# Tuning an antibody Fv against Helicobacter ZapA

The target is the cell division protein ZapA from Helicobacter, possibly just one domain of it. The site is mostly helical, with a short loop, and mixes hydrophobic patches with glutamates and lysines.

Target sequence: MAQESLEIALNGKRYTISLDPLCDEVRAELKTLFMQEVEPLTLLKLYITKAQEYALICKSLENLYKSLESADNLPQQSVQIEALGNML

Starting Fv: VH: QVQLEQSGAEVKKPGSSVKVSCKASGPTLSYDYDSWVRQAPGQGLEWMGRINPYFGPTNYAQKFQGRVTFTADKSTATSYMELRSLKSEDTAVYYCARAYPANELFAMSVWGLGTTVTVSS VL: DIVMTQSPLSLPVIPGEPASISCRSSQSLDSSDILSDVDWYLQKPGQSPQLLIYLVSKRASGVPDRFSGSGSGTDFTLTISRVEAEDVGVYYCLQEHILLPNTFGGGTKLEIK

A model of the two together, with the target as the first chain:
Amino acid sequence: MAQESLEIALNGKRYTISLDPLCDEVRAELKTLFMQEVEPLTLLKLYITKAQEYALICKSLENLYKSLESADNLPQQSVQIEALGNML
Amino acid sequence: QVQLEQSGAEVKKPGSSVKVSCKASGPTLSYDYDSWVRQAPGQGLEWMGRINPYFGPTNYAQKFQGRVTFTADKSTATSYMELRSLKSEDTAVYYCARAYPANELFAMSVWGLGTTVTVSS
Amino acid sequence: DIVMTQSPLSLPVIPGEPASISCRSSQSLDSSDILSDVDWYLQKPGQSPQLLIYLVSKRASGVPDRFSGSGSGTDFTLTISRVEAEDVGVYYCLQEHILLPNTFGGGTKLEIK
């Protein structure tokens, strides 16, 4: 299995990113992102937008979890739900 | 490298809605944003909003809040703009655009050819 | 939303002469606020818009170096050092924000005298 790495330029200095630990989707995105030298400000803007999107996704998952937990916490409502289930 | 193909021209009556598609020639990346910009005849460019077609978050210009919806289908690399309750003032060319390459990450470096929407009474 | 005010509305130029287009924002787009930016676009007759300048002063790929951008705070300028016939069209500034809505200026029509 070939070891895969990506050489990038940042602020006039070159770096190597080992891609093997990354999933295929991330490898493809990094190759596209670094097709040209990337300005540090562009990377910072990218990080901020991804951090915001990540935070919103996490809030959505927490809300989903709370919704599922409320359904799972039906012992107060389970008497009502069990009665409906017995009739159905 | 990336090309944006838009759906064909539309003629609509006032009060109806229109849905314009924008298909990218490459895969959807997590940092892609598709922007929608319109231009009424003889007028300037008007930014309508953007969507991250990978994750789905949208950002709408205040003028269009409540009237426009952006959606995306990552499996087909296609974004959609739907504008509801059409008025004659919505007659315009509607463009989709996105950044490419990455240094222009949020700048609209790639544009579709535009979709003409005519709202006639 | 931030308002971008362009001037002039129309700019007739003799080929070979310089041109300057101004854009003013309703709020400061201080360079210390990395969330905000200014881009410049050209729409040639009958074409889709094309990106000229991003990050206030960076030329997009393939843009001739006769185009330059500058500015800070509320005042931004696109400069063409020597206007050529193919530069005819309408120029737009765009206030870009990575989290909030973007806003175009009203446009400046560049014409050859």

All structures and binding outcomes here are computed, not measured. Binder residues are marked HC (heavy chain) or LC (light chain), and unmarked residues belong to ZapA. Numbering runs sequentially along each chain and follows no antibody scheme. Each trial modifies the incumbent, the best design so far, and is compared with it.

## Trial 1: HC N52Y + LC L99F

HC N52 in CDR-H2 hydrogen-bonds to E53, while LC L99 in CDR-L3 grazes Q52. What's the verdict on making both aromatic?

Result: Unfavourable, with weaker predicted binding, so the starting design stays. The variant cannot be placed reliably on ZapA. Crowding or loss of the E53 bond could be responsible, but neither substitution is tested alone.

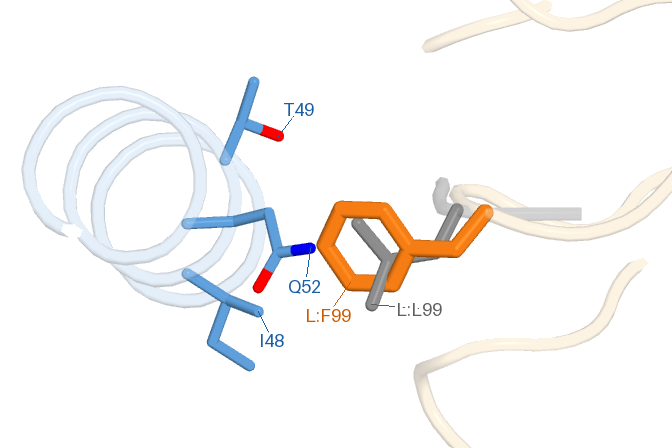
LC L99F beside I48, T49 and Q52, with the old side chain gray, the new one orange and target residues blue. These views use one predicted model apiece and draw its polar contacts as dashes; only those that persist from model to model count as bonds in the text.

## Trial 2: HC L29H + HC F55H

HC L29 in CDR-H1 rests against E29 and T32, and HC F55 in CDR-H2 against I57. Do two histidines improve binding?

Result: No; predicted binding is about the same, and the pair is dropped. Both histidines keep the old contacts, and HC H29 adds a hydrogen bond to T32. Bonds lost elsewhere, to L33 and T42, may offset that gain.

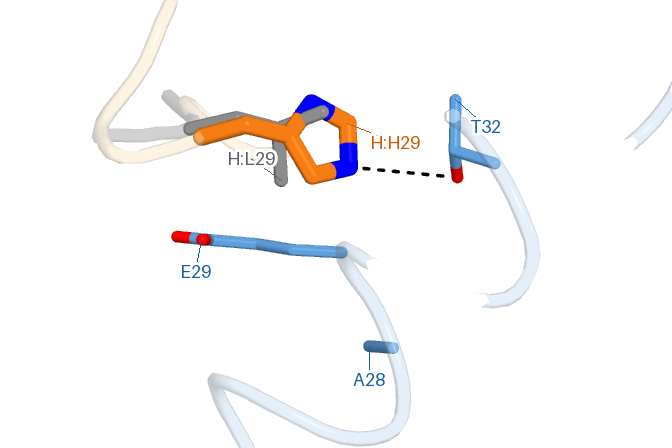
HC L29H with target residues A28, E29 and T32.

## Trial 3: HC S30P + HC Y54R

HC S30 in CDR-H1 hydrogen-bonds to E29 and K50, while HC Y54 in CDR-H2 touches and hydrogen-bonds to E25. Is the variant a tighter or a looser binder?

Result: Looser, by prediction, and it is set aside with no dependable pose. Proline has neither a hydroxyl nor a backbone NH, so it plausibly breaks the serine's bonds, though the arginine may also contribute.

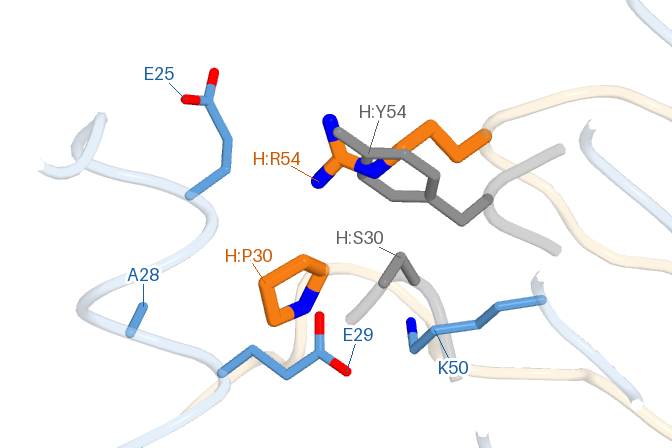
HC S30P + HC Y54R with target residues E25, A28, E29 and K50.

## Trial 4: HC Y54N + HC Y100L

HC Y54 bonds to E25, and HC Y100 in CDR-H3 lies against M35. Is replacing both tyrosines neutral for binding?

Result: Yes, about neutral in the model, and the incumbent stands. Neither new residue keeps a steady hold on ZapA. These tyrosine contacts appear dispensable, although new packing elsewhere, on T49 and E39, may compensate.

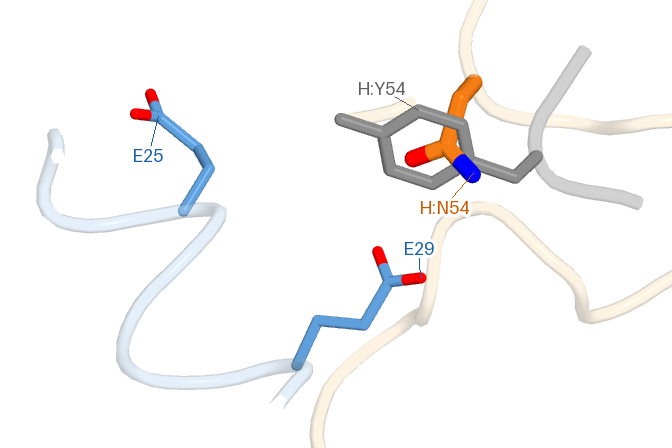
HC Y54N with target residues E25 and E29.

## Trial 5: HC L29H + HC P57L

HC L29 contacts E29 and T32, and HC P57 in CDR-H2 sits against E53. Does this pair compromise recognition of ZapA?

Result: No, predicted recognition improves, and the variant becomes the incumbent. HC H29 adds contact with A28 and a hydrogen bond to T32, while HC L57 keeps E53 and reaches M87. Since the same histidine is part of a neutral pair in trial 2, leucine's longer reach is a plausible cause, but this trial does not isolate it.

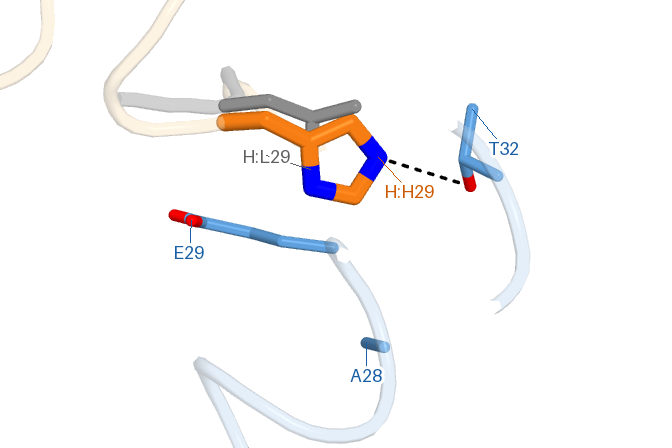
HC L29H beside target residues A28, E29 and T32.

## Trial 6: HC S30N

In the incumbent, HC S30 bonds to E29 and K50 through both backbone and side chain. What's the verdict on asparagine here?

Result: Strongly unfavourable, with far weaker predicted binding and no trustworthy pose. Serine stays. Asparagine can also form hydrogen bonds, so the position probably depends on serine's small size and geometry as well as its polarity.

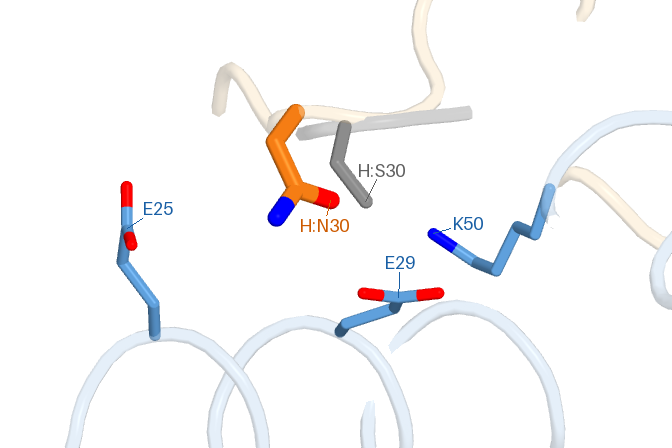
HC S30N with target residues E25, E29 and K50.

## Trial 7: HC Y100I

HC Y100 now only brushes M35. Does isoleucine represent an improvement?

Result: No; modelled binding is neither better nor worse, and tyrosine remains. The isoleucine makes no lasting contact, and HC H29 slips off A28. Together with trial 4, this suggests that HC position 100 contributes little.

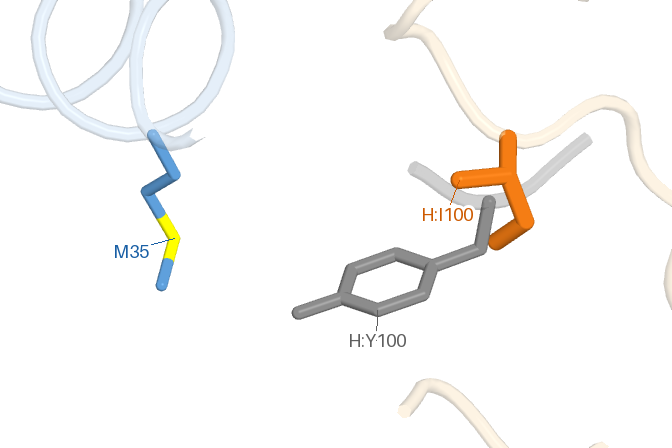
HC Y100I with target residue M35.

## Trial 8: HC Y31T

HC Y31 in CDR-H1 lies against E29 and L33 and hydrogen-bonds to the E29 backbone. Does threonine make a tighter or a looser binder?

Result: Looser, as computed, so tyrosine is kept. Threonine touches E29 and L46 but gives up L33 and the backbone bond. It is probably too short to put its hydroxyl where tyrosine does.

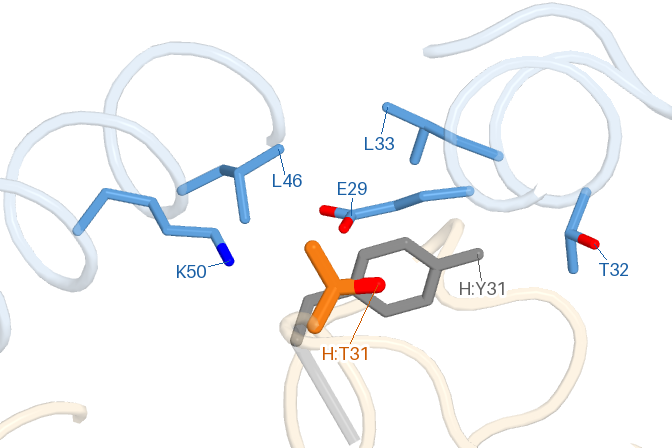
HC Y31T with target residues E29, T32, L33, L46 and K50.

## Trial 9: HC H29F + HC F55H

HC H29 contacts A28, E29 and T32, hydrogen-bonding to the last, while HC F55 leans on E53 and I57. Is exchanging their ring types a neutral change?

Result: No, it is predicted to be beneficial, and both substitutions are carried forward. HC F29 keeps the packing without the T32 bond. HC H55 keeps its contacts and bonds to E53, as HC N52 loses its own bond there. Framework residue HC K74 gains a salt bridge with E25. The new polar contacts may explain the gain, but neither substitution can be credited alone.

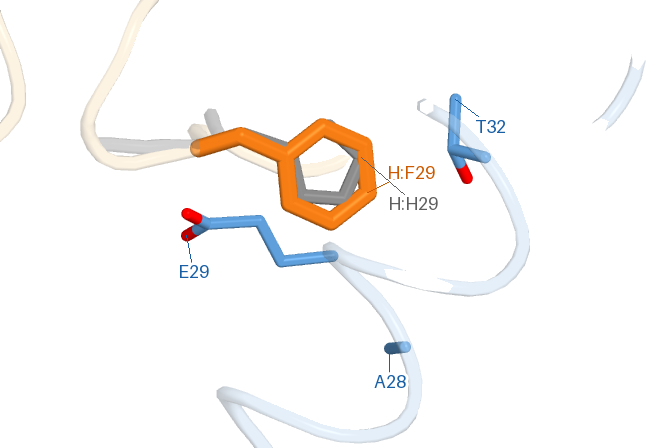
HC H29F with target residues A28, E29 and T32.

## Trial 10: LC L35M

LC L35 in CDR-L1 rests on I48. Does methionine compromise recognition?

Result: No, predicted recognition is essentially unaffected, and the incumbent keeps leucine. Methionine meets I48 too, so either hydrophobic side chain seems to serve.

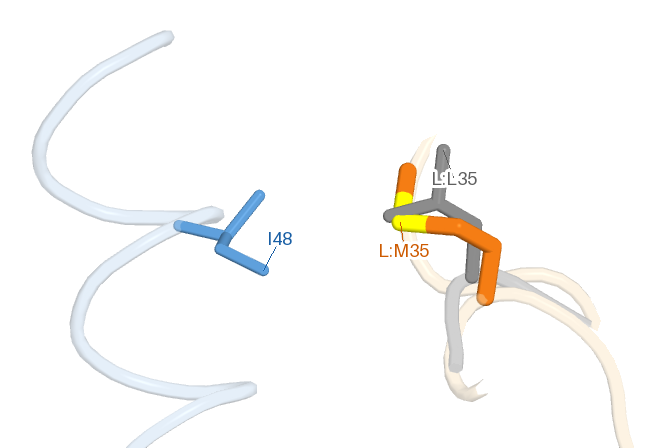
LC L35M with target residue I48.

## Trial 11: HC S30K + HC L57Y

HC S30 bonds to E29 and K50, and HC L57 touches E53. What's the verdict on enlarging both?

Result: Strongly unfavourable, with much weaker modelled binding, and neither is kept. HC Y57 adds contact with L56 and a bond to the E53 backbone. HC K30, however, merely rests against E29 with none of serine's bonds, and the E25 salt bridge disappears. Trial 6 makes the serine's loss the likelier cause, though the tyrosine's share is unknown.

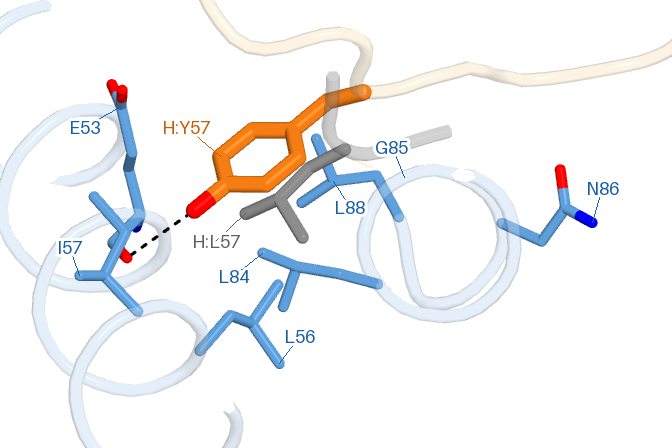
HC L57Y with target residues including E53, L56 and I57.

## Trial 12: HC F29I

HC F29 covers A28, E29 and T32. Does isoleucine improve binding?

Result: No; computed binding is about level, so phenylalanine stays. Isoleucine retains E29 and T32 but not A28. HC S30 loses its backbone bond to E29, while HC N103 gains a bond to T42. An aromatic ring appears optional here.

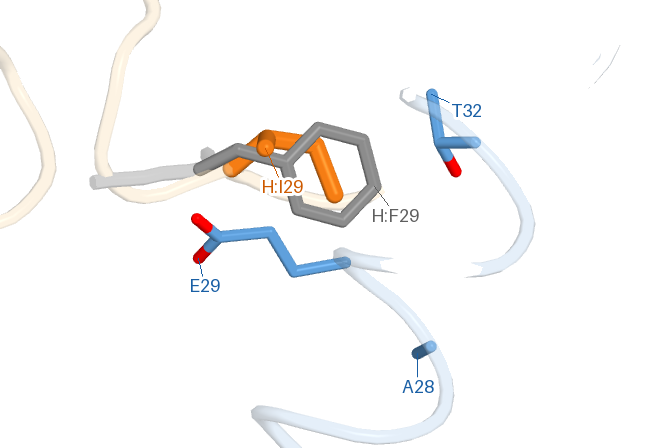
HC F29I with target residues A28, E29 and T32.

## Trial 13: HC S30L + HC P101L

HC S30 holds E29 and K50, while HC P101 in CDR-H3 just reaches Q36. With two leucines, is the binder tighter or looser?

Result: Looser in the prediction, leaving the incumbent in place. The leucines contact E29 and Q36 respectively, but the pose shifts, serine's bonds vanish, and HC F29 leaves A28 and E29. Nonpolar contact probably cannot replace those bonds, although the two substitutions are not separated.

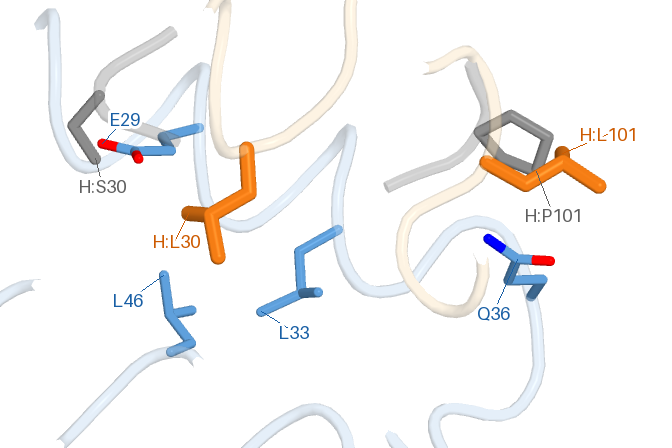
HC S30L + HC P101L with target residues E29, L33, Q36 and L46, the old binder laid onto the new pose.

## Trial 14: HC Y33K

HC Y33 in CDR-H1 hydrogen-bonds to E53. Is lysine a neutral change?

Result: No, it benefits predicted binding and joins the incumbent. The lysine has no persistent target contact, so direct contacts do not explain the gain. Elsewhere, HC N52 regains its E53 bond and HC N103 bonds to T42. Removing the ring may let neighbours settle, or the positive charge may attract E53 from a distance.

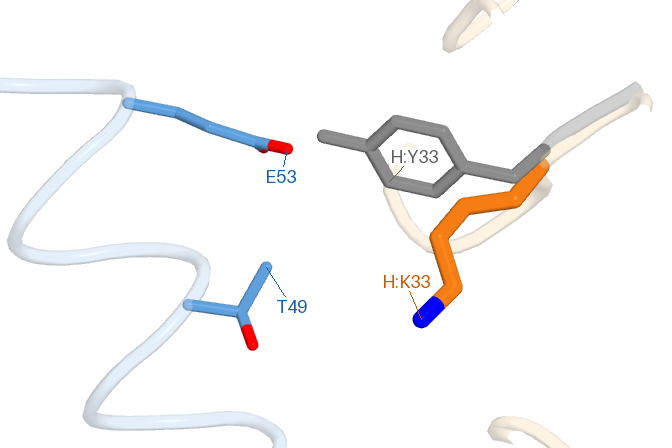
HC Y33K with target residues T49 and E53.

## Trial 15: HC L57P

HC L57 now lies across E53, L56 and I57. Does restoring the original proline compromise recognition?

Result: Yes, modelled recognition suffers, and leucine is retained. Proline touches E53 and I57 but misses L56, and HC H55 loses its bond and packing with E53. This single substitution shows that leucine matters in this design, probably by covering the hydrophobic patch and supporting the nearby histidine.

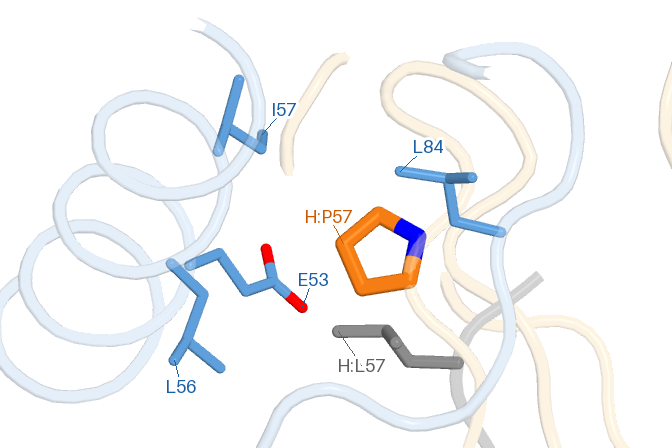
HC L57P with target residues E53, L56, I57 and L84.

## The final design

The overall best is the trial 14 variant, which differs from the start by HC L29F + HC Y33K + HC F55H + HC P57L. Its predicted binding is far better than the starting design's, and its interface is modelled with moderate confidence.

Final Fv: VH: QVQLEQSGAEVKKPGSSVKVSCKASGPTFSYDKDSWVRQAPGQGLEWMGRINPYHGLTNYAQKFQGRVTFTADKSTATSYMELRSLKSEDTAVYYCARAYPANELFAMSVWGLGTTVTVSS VL: DIVMTQSPLSLPVIPGEPASISCRSSQSLDSSDILSDVDWYLQKPGQSPQLLIYLVSKRASGVPDRFSGSGSGTDFTLTISRVEAEDVGVYYCLQEHILLPNTFGGGTKLEIK

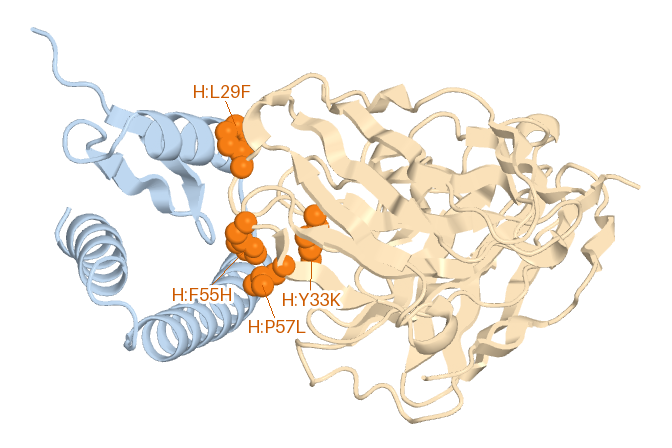
The whole final complex, with ZapA pale blue, the binder pale orange and side chains that differ from the start as orange spheres.

## What does ZapA want from a binder?

In CDR-H1, the predictions favour a small serine at HC 30, bonding to E29 and K50, and tyrosine over threonine at HC 31. HC 29 accepts phenylalanine or isoleucine against E29 and T32, and HC 33 does better with lysine than tyrosine.

In CDR-H2, they favour leucine at HC 57, over L56 and I57. The best design also offers E53 hydrogen bonds from HC N52 and HC H55, though neither is tested alone.

The remaining contacts are largely unprobed. HC N103 bonds to T42 and the backbone of E37 and E39, HC L105 and HC F106 cover L46, and hydrophobic LC residues meet L41, L44 and I48. Salt bridges join HC K74 to E25 and LC K58 to E39.

The substitutions tried at HC 100 and LC 35 offer little. The predictions argue against threonine at HC 31, proline at HC 57 and the aromatic pair at HC 52 and LC 99. Above all, they favour leaving HC S30 alone, since every variant that replaces it fares worse.